Target, endoglucanase I from Rhynchosporium (possibly a single domain): MPIKIQDLQHINIEMQWTYGLGSEPAVSTNVSDLIRYNVNTNVAIDMFLDDAQENSESSTQAKFEIMVWFASWGNNTFPIGFGNTTVSTYVLNGTTFNLYVGQNSNKQEVFTWLATNQTETFVGDITPLLSEITTMGNTSYPTGSTYLGHLSLGSEAFSANTSVIFTVPTLSLDIQGQPK

Starting binder, a nanobody (VHH): QVQLQESGGGLVQAGGSLRLSCAASGGNIIDYAMAWFRQAPGKAREFAAGIIWFNDYTDYEDSVKGRFTISRDNAKNTMYLQMNSLKPEDTAVYYCAAVLAFLVDDFADEDDYNYWGKGTQVTVSS

The predicted pose of the binder on its target:
Amino acid sequence: MPIKIQDLQHINIEMQWTYGLGSEPAVSTNVSDLIRYNVNTNVAIDMFLDDAQENSESSTQAKFEIMVWFASWGNNTFPIGFGNTTVSTYVLNGTTFNLYVGQNSNKQEVFTWLATNQTETFVGDITPLLSEITTMGNTSYPTGSTYLGHLSLGSEAFSANTSVIFTVPTLSLDIQGQPK
Amino acid sequence: QVQLQESGGGLVQAGGSLRLSCAASGGNIIDYAMAWFRQAPGKAREFAAGIIWFNDYTDYEDSVKGRFTISRDNAKNTMYLQMNSLKPEDTAVYYCAAVLAFLVDDFADEDDYNYWGKGTQVTVSS
């Protein structure tokens, strides 16, 4: 169900991941292997939002996209707006995130929180990354009354010269909001 | 404006090791690709090693692969080049260079880089 940003109590995530080649789950990510086969990919949360509740449920109709990139590999894997002045920085559970803003090919405004230290795990409540955007005073940004209608966790594989496998041995997602 | 300063050059015997440092200031270095280039006397400047800062993607010129290791330290805004098993042909002035990472098509294309250090001399004696 869509939930207004101001009504979110938490979006708690516990996630562990690895990236490997072929079809066998990797015990840990071998970056040299990913480089050798030109793998361009990320590990991210992808959220779609709109002031209209119905539009927020559609990844193509939503006005806003908020992403959290926990990891990225490759020489051609960049968030939209990368290279522009970083809009904001936020430290969440010891991880520093830089915010980049730009527009994708669907004309959606894309907000990407990029982790500055790559890891194979994340534990925490990401709600502050949404609420921080609403407090920046830009009238074209989401507000507390904007609906979060779509959320996915995973990996965007942009290119690879071989088969890849994204493995998530631990995943817990708990979204809590009010009012009911 | 990014400013780059190399250090760690010097004289070393063949088979030895040396670590170069490139301290970066004046910008948000996480957005950058960085590289080491080298220029031997009377020769064109050539690529040695490159890195994309935020995701640690690395690439090496074939003649140094396996002997040189590029790395970076986010806390110190410093890129390193660890040079092992040094040979007399590694004698050169080593430069660090930087450019916004999304602008790099080929690490080896020195014309892509907007910011350069002044260089540090590495001399490998036989």

Residues are numbered sequentially along each chain, without an antibody numbering scheme. All structures and binding changes described here were computed, and none was measured.

The target site consisted mostly of loops, including Gly74, Asn75, Phe78, Phe82 and Thr116, with Tyr100 and Leu114 on strands and Ile35 on a helix. The binder's CDR1 lay by target Tyr100 and Thr116, CDR2 reached from Ile35 to Leu114, and CDR3 covered Phe78, Phe82 and Gly83. Each step made one swap in the parent sequence, meaning the best binder up to that point.

## Step 1: CDR2 position 54

Carrying p.Phe54His, the binder was predicted to bind better than the parent sequence. Histidine kept the old ring's packing against target Phe78, Phe82 and Leu114 and added a hydrogen bond to the Thr77 backbone. A ring with polar nitrogens apparently suited this hydrophobic patch edged by backbone. The swap was carried forward.

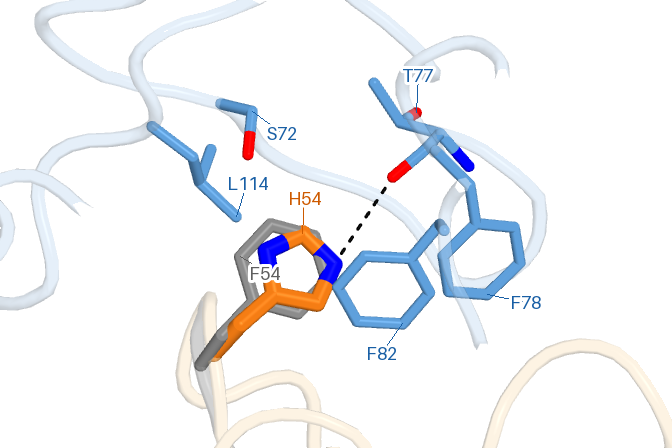
The p.Phe54His swap, old side chain gray and new orange, with target Ser72, Thr77, Phe78, Phe82 and Leu114 in blue. Only one of the repeated predictions is pictured each time, with dashes for its possible hydrogen bonds; the discussion ignores those that don't recur across predictions.

## Step 2: CDR3 position 101

The modelled interaction of the p.Ala101Asn variant lost strength against the parent sequence. Alanine had rested on target Phe78, whereas asparagine met Phe82, and binder Ile52 also lost its Phe78 contact. The larger, polar side chain probably disturbed the fit around that ring. Alanine stayed.

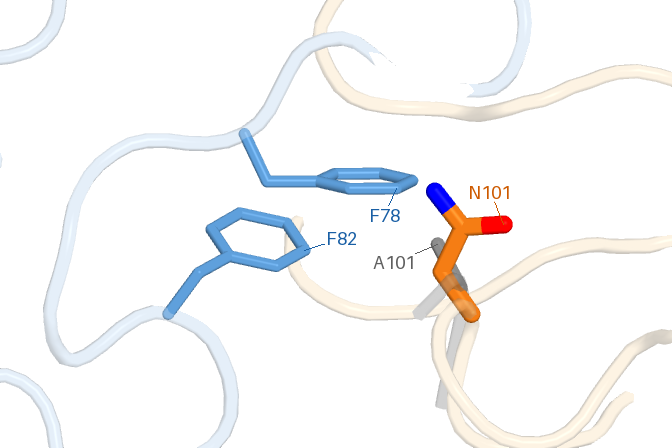
The p.Ala101Asn swap beside target Phe78 and Phe82.

## Step 3: CDR2 position 57

With p.Tyr57Phe in place, the binder was expected to bind about as well as the parent sequence. Both rings lay against target Ile35, Gly74 and Asn75, suggesting that the tyrosine hydroxyl contributed little. Tyrosine was retained.

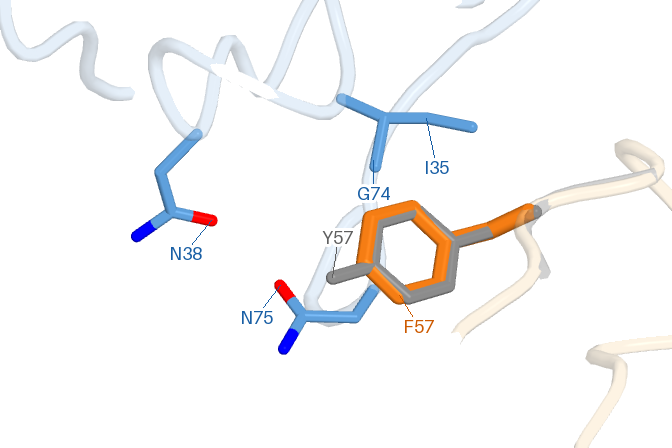
The p.Tyr57Phe swap with target Ile35, Asn38, Gly74 and Asn75.

## Step 4: CDR1 position 31

Carrying p.Asp31Gly, the binder was predicted to bind worse than the parent sequence. Aspartate had packed against target Phe82 and Tyr100 and hydrogen-bonded to the latter. Glycine only grazed Phe82, and binder Phe102 lost contact with that ring too. Removing the side chain likely left this aromatic surface poorly covered, and the swap was dropped.

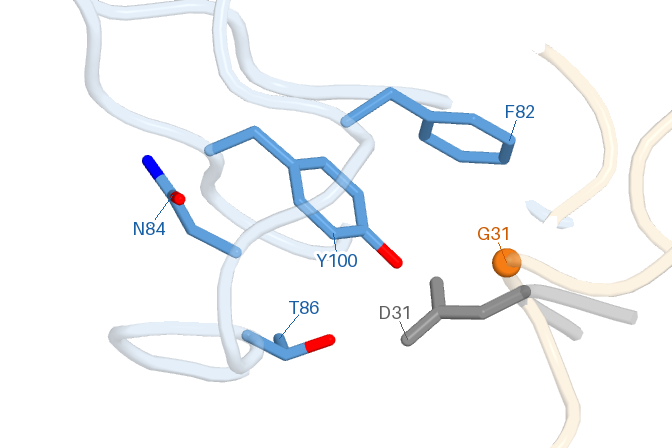
The p.Asp31Gly swap near target Phe82, Asn84, Thr86 and Tyr100.

## Step 5: CDR1 position 30

The computed interaction of the p.Ile30Phe variant gained strength over the parent sequence. Isoleucine had touched only target Thr116, while phenylalanine also reached Leu114. The longer, nonpolar side chain probably extended the hydrophobic packing that binder His54 already made there. The swap joined p.Phe54His in the parent sequence.

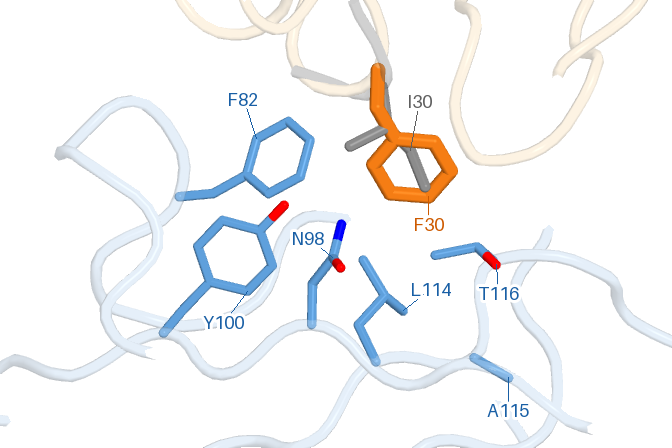
The p.Ile30Phe swap among target Phe82, Tyr100, Leu114 and Thr116.

## Step 6: CDR1 position 30

With p.Phe30Tyr in place, the binder was expected to bind worse than the parent sequence. Tyrosine kept the contacts with target Leu114 and Thr116 and added a hydrogen bond to the Ala115 backbone, so the contacts alone did not explain the loss. Stripping water from the hydroxyl may have cost more than the bond returned. Phenylalanine stayed.

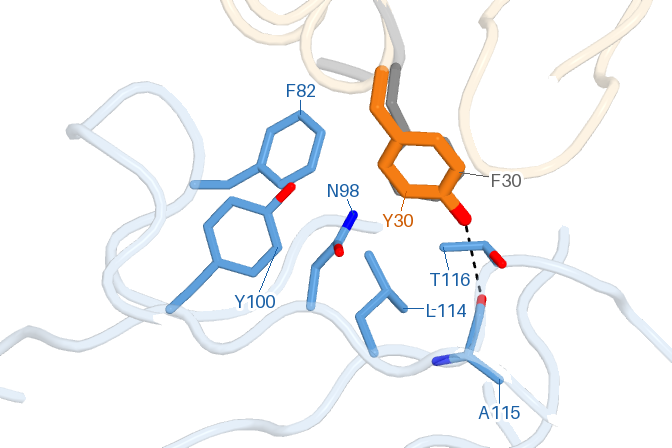
The p.Phe30Tyr swap beside target Leu114, Ala115 and Thr116.

## Step 7: CDR3 position 102

Carrying p.Phe102Pro, the binder was predicted to bind better than the parent sequence. Proline remained against target Phe78 and Phe82 but gave up Gly83. Binder Asp31 and Leu100 now met that glycine, and binder Phe30 reached target Phe82. A compact residue that restricts the backbone may have let CDR1 and CDR3 settle closer around this target loop. The swap was kept.

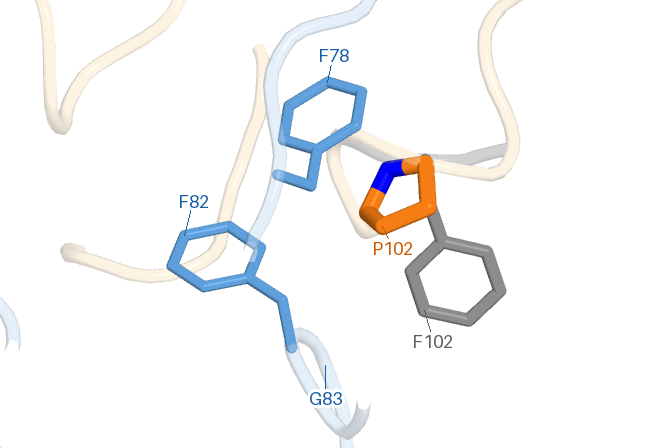
The p.Phe102Pro swap with target Phe78, Phe82 and Gly83.

## Step 8: CDR2 position 55

The modelled interaction of the p.Asn55Tyr variant lost a great deal of strength against the parent sequence. Asparagine had hydrogen-bonded to the backbone of target Gly74. The variant could not be placed reliably, so its contacts were unknown, though a bulky ring might not fit where the short amide had. The swap was discarded.

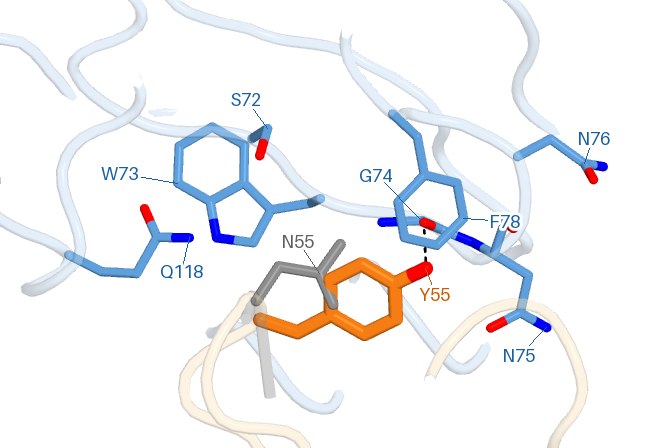
The p.Asn55Tyr swap near target Trp73, Gly74, Asn75 and Gln118.

## Step 9: CDR2 position 55

With p.Asn55Lys in place, the binder was expected to bind far worse than the parent sequence. Again no dependable bound arrangement emerged. Lysine and tyrosine differ chemically but are both longer than asparagine, suggesting that the bond to target Gly74 depended on a short polar side chain. Asparagine remained.

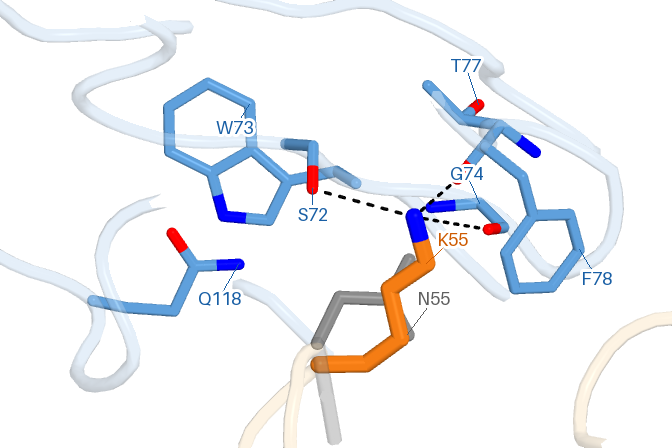
The p.Asn55Lys swap near target Ser72, Gly74, Thr77 and Gln118.

## Step 10: CDR1 position 31

Carrying p.Asp31Met, the binder was predicted to bind much like the parent sequence. Methionine lost the hydrogen bond to target Tyr100, kept the packing against Phe82, Gly83 and Tyr100, and reached Asn84. Binder Phe30 also gained contact with target Tyr100. Broader packing seemingly offset the missing bond, and the swap was not adopted.

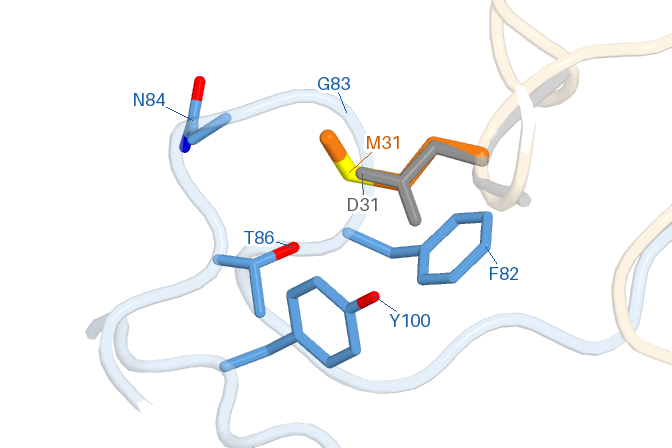
The p.Asp31Met swap with target Phe82, Gly83, Asn84 and Tyr100.

## Step 11: CDR2 position 52

The computed interaction of the p.Ile52Phe variant was far weaker than that of the parent sequence. Like isoleucine, phenylalanine touched target Asn75 and Phe78, but its surroundings changed. Binder Trp53 came against target Phe78, Phe82 and Leu114, while binder His54 lost its Phe78 contact and its bond to the target Thr77 backbone. Binder Asp31 also left target Gly83. The extra bulk probably rearranged CDR2 at the histidine's expense. Isoleucine stayed.

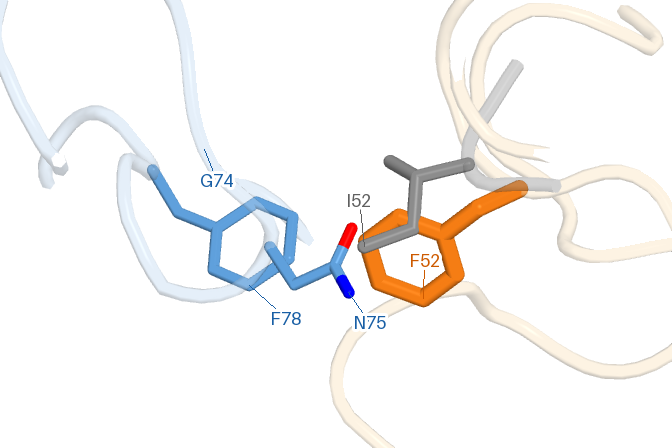
The p.Ile52Phe swap beside target Gly74, Asn75 and Phe78.

## Step 12: CDR1 position 30

With p.Phe30Asp in place, the binder was expected to bind far worse than the parent sequence. Packing against target Phe82, Leu114 and Thr116 gave way to a hydrogen bond with Asn98, and binder Asp31 and Leu100 both left target Gly83. New hydrogen bonds, from the binder's Asn55 backbone to target Gln118 and from binder Arg72 to target Asn117, apparently could not make up for trading a ring for a charge on a hydrophobic surface. The swap was dropped.

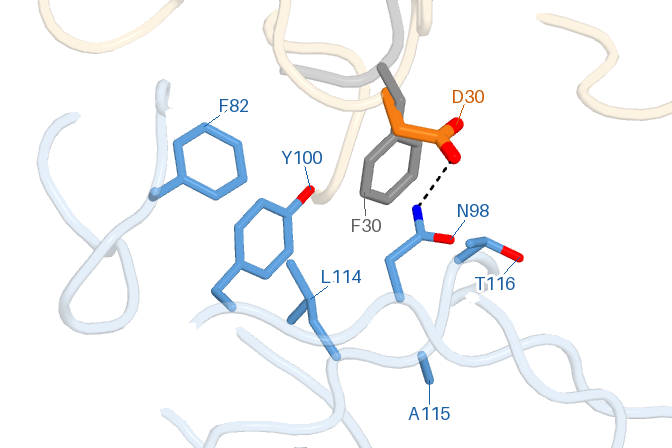
The p.Phe30Asp swap among target Phe82, Asn98, Leu114 and Thr116.

## Step 13: CDR2 position 57

Carrying p.Tyr57Arg, the binder was predicted to bind far worse than the parent sequence. Tyrosine had covered target Ile35, Gly74 and Asn75, but the variant's placement was too uncertain to assign contacts. A flexible, charged chain was possibly a poor substitute for a ring on this uncharged surface. The parent sequence stood.

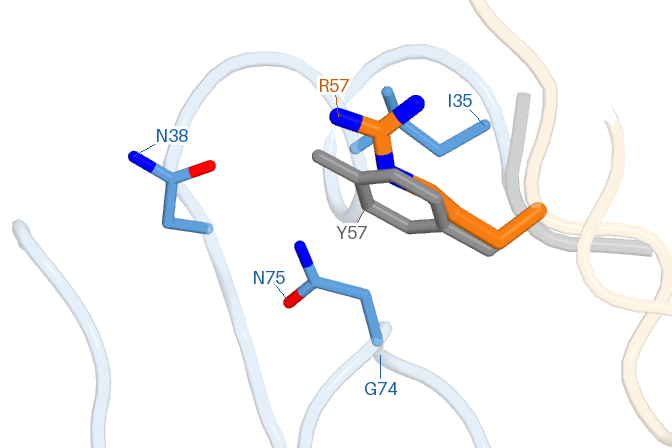
The p.Tyr57Arg swap with target Ile35, Asn38, Gly74 and Asn75.

## Step 14: CDR2 position 57

The modelled interaction of the p.Tyr57Ser variant lost strength against the parent sequence. Serine still touched target Gly74 and Asn75 and hydrogen-bonded to the backbone and side chain of Asn75, which binder Phe107 now also contacted. However, it fell short of target Ile35. Tyrosine and phenylalanine had both reached that residue, so the hydrophobic contact probably mattered more than the new bonds. Tyrosine stayed.

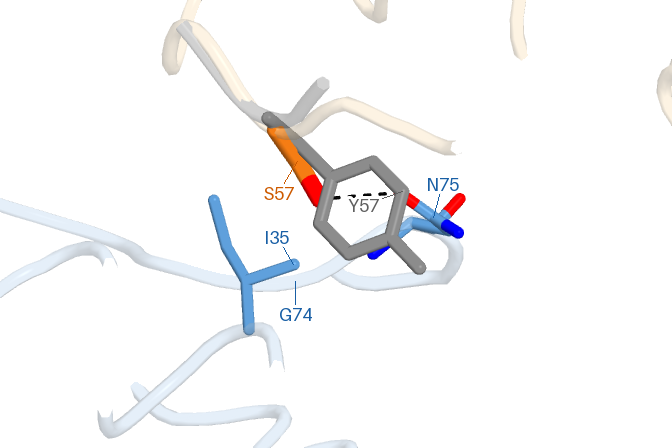
The p.Tyr57Ser swap beside target Ile35, Gly74 and Asn75.

## Step 15: CDR3 position 100

With p.Leu100His in place, the binder was expected to bind worse than the parent sequence. Leucine had sat against target Gly83, which histidine only brushed. Binder Phe30 also lost target Phe82, and binder Asp31 lost target Gly83. These were the contacts gained with p.Phe102Pro, suggesting that leucine helped support that arrangement. Leucine was retained.

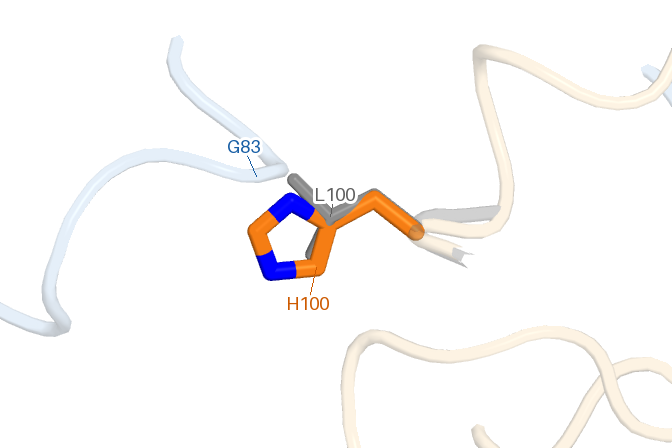
The p.Leu100His swap next to target Gly83.

## Step 16: CDR1 position 31

Carrying p.Asp31Glu, the binder was predicted to bind about as well as the parent sequence. Glutamate preserved the packing against target Phe82, Gly83 and Tyr100 and the hydrogen bond to Tyr100. Together with the glycine and methionine results, this suggested that covering the surface mattered more than exact length or charge. Aspartate stayed.

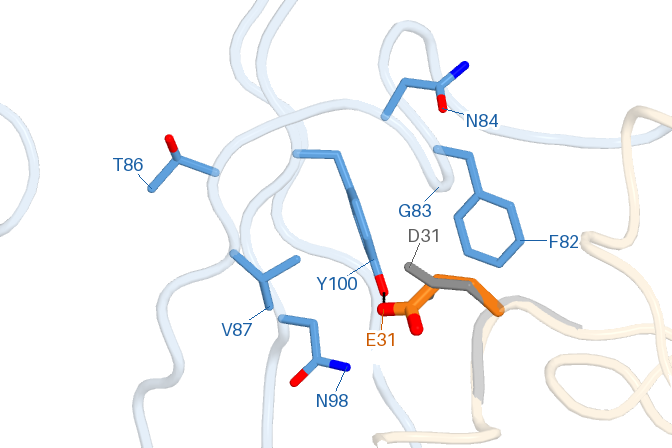
The p.Asp31Glu swap with target Phe82, Gly83, Asn98 and Tyr100.

## The resulting design

The best design combined p.Ile30Phe + p.Phe54His + p.Phe102Pro and was predicted to bind far better than the starting nanobody. Its interface was modelled with confidence, and in it binder His54 also hydrogen-bonded to target Ser72.

Final sequence: QVQLQESGGGLVQAGGSLRLSCAASGGNIFDYAMAWFRQAPGKAREFAAGIIWHNDYTDYEDSVKGRFTISRDNAKNTMYLQMNSLKPEDTAVYYCAAVLAPLVDDFADEDDYNYWGKGTQVTVSS

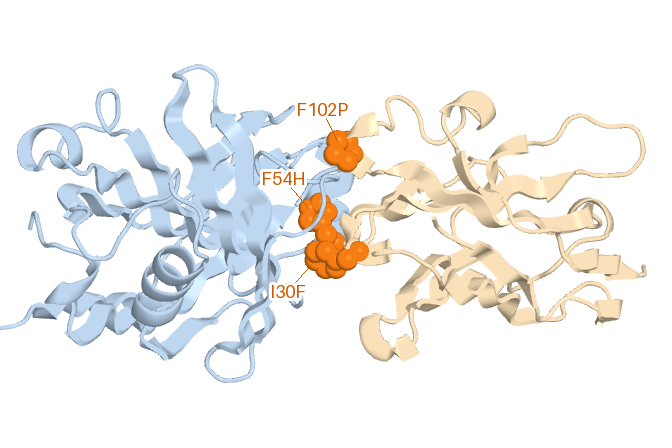
The whole final complex, with the target pale blue, the binder pale orange and the side chains that differ from the start as orange spheres.

## What the target wanted

The predictions favored close coverage of target Phe78, Phe82 and Leu114. On the binder, that meant a nonpolar ring at position 30, a ring able to hydrogen-bond at 54 and compact proline at 102, supported by aliphatic Ile52, Leu100 and Ala101. Around target Gly74, they favored a short amide at binder position 55 and an aromatic ring at 57 that reached target Ile35. Binder position 31 accepted aspartate, glutamate or methionine, each of which lay against target Phe82 and Tyr100.

The predictions disfavored extra bulk at binder positions 52 and 55, aspartate or tyrosine at 30, glycine at 31, arginine or serine at 57, and the polar replacements tried at 100 and 101. Extra hydrogen bonds alone were a poor guide, since several variants gained them and still lost predicted binding strength.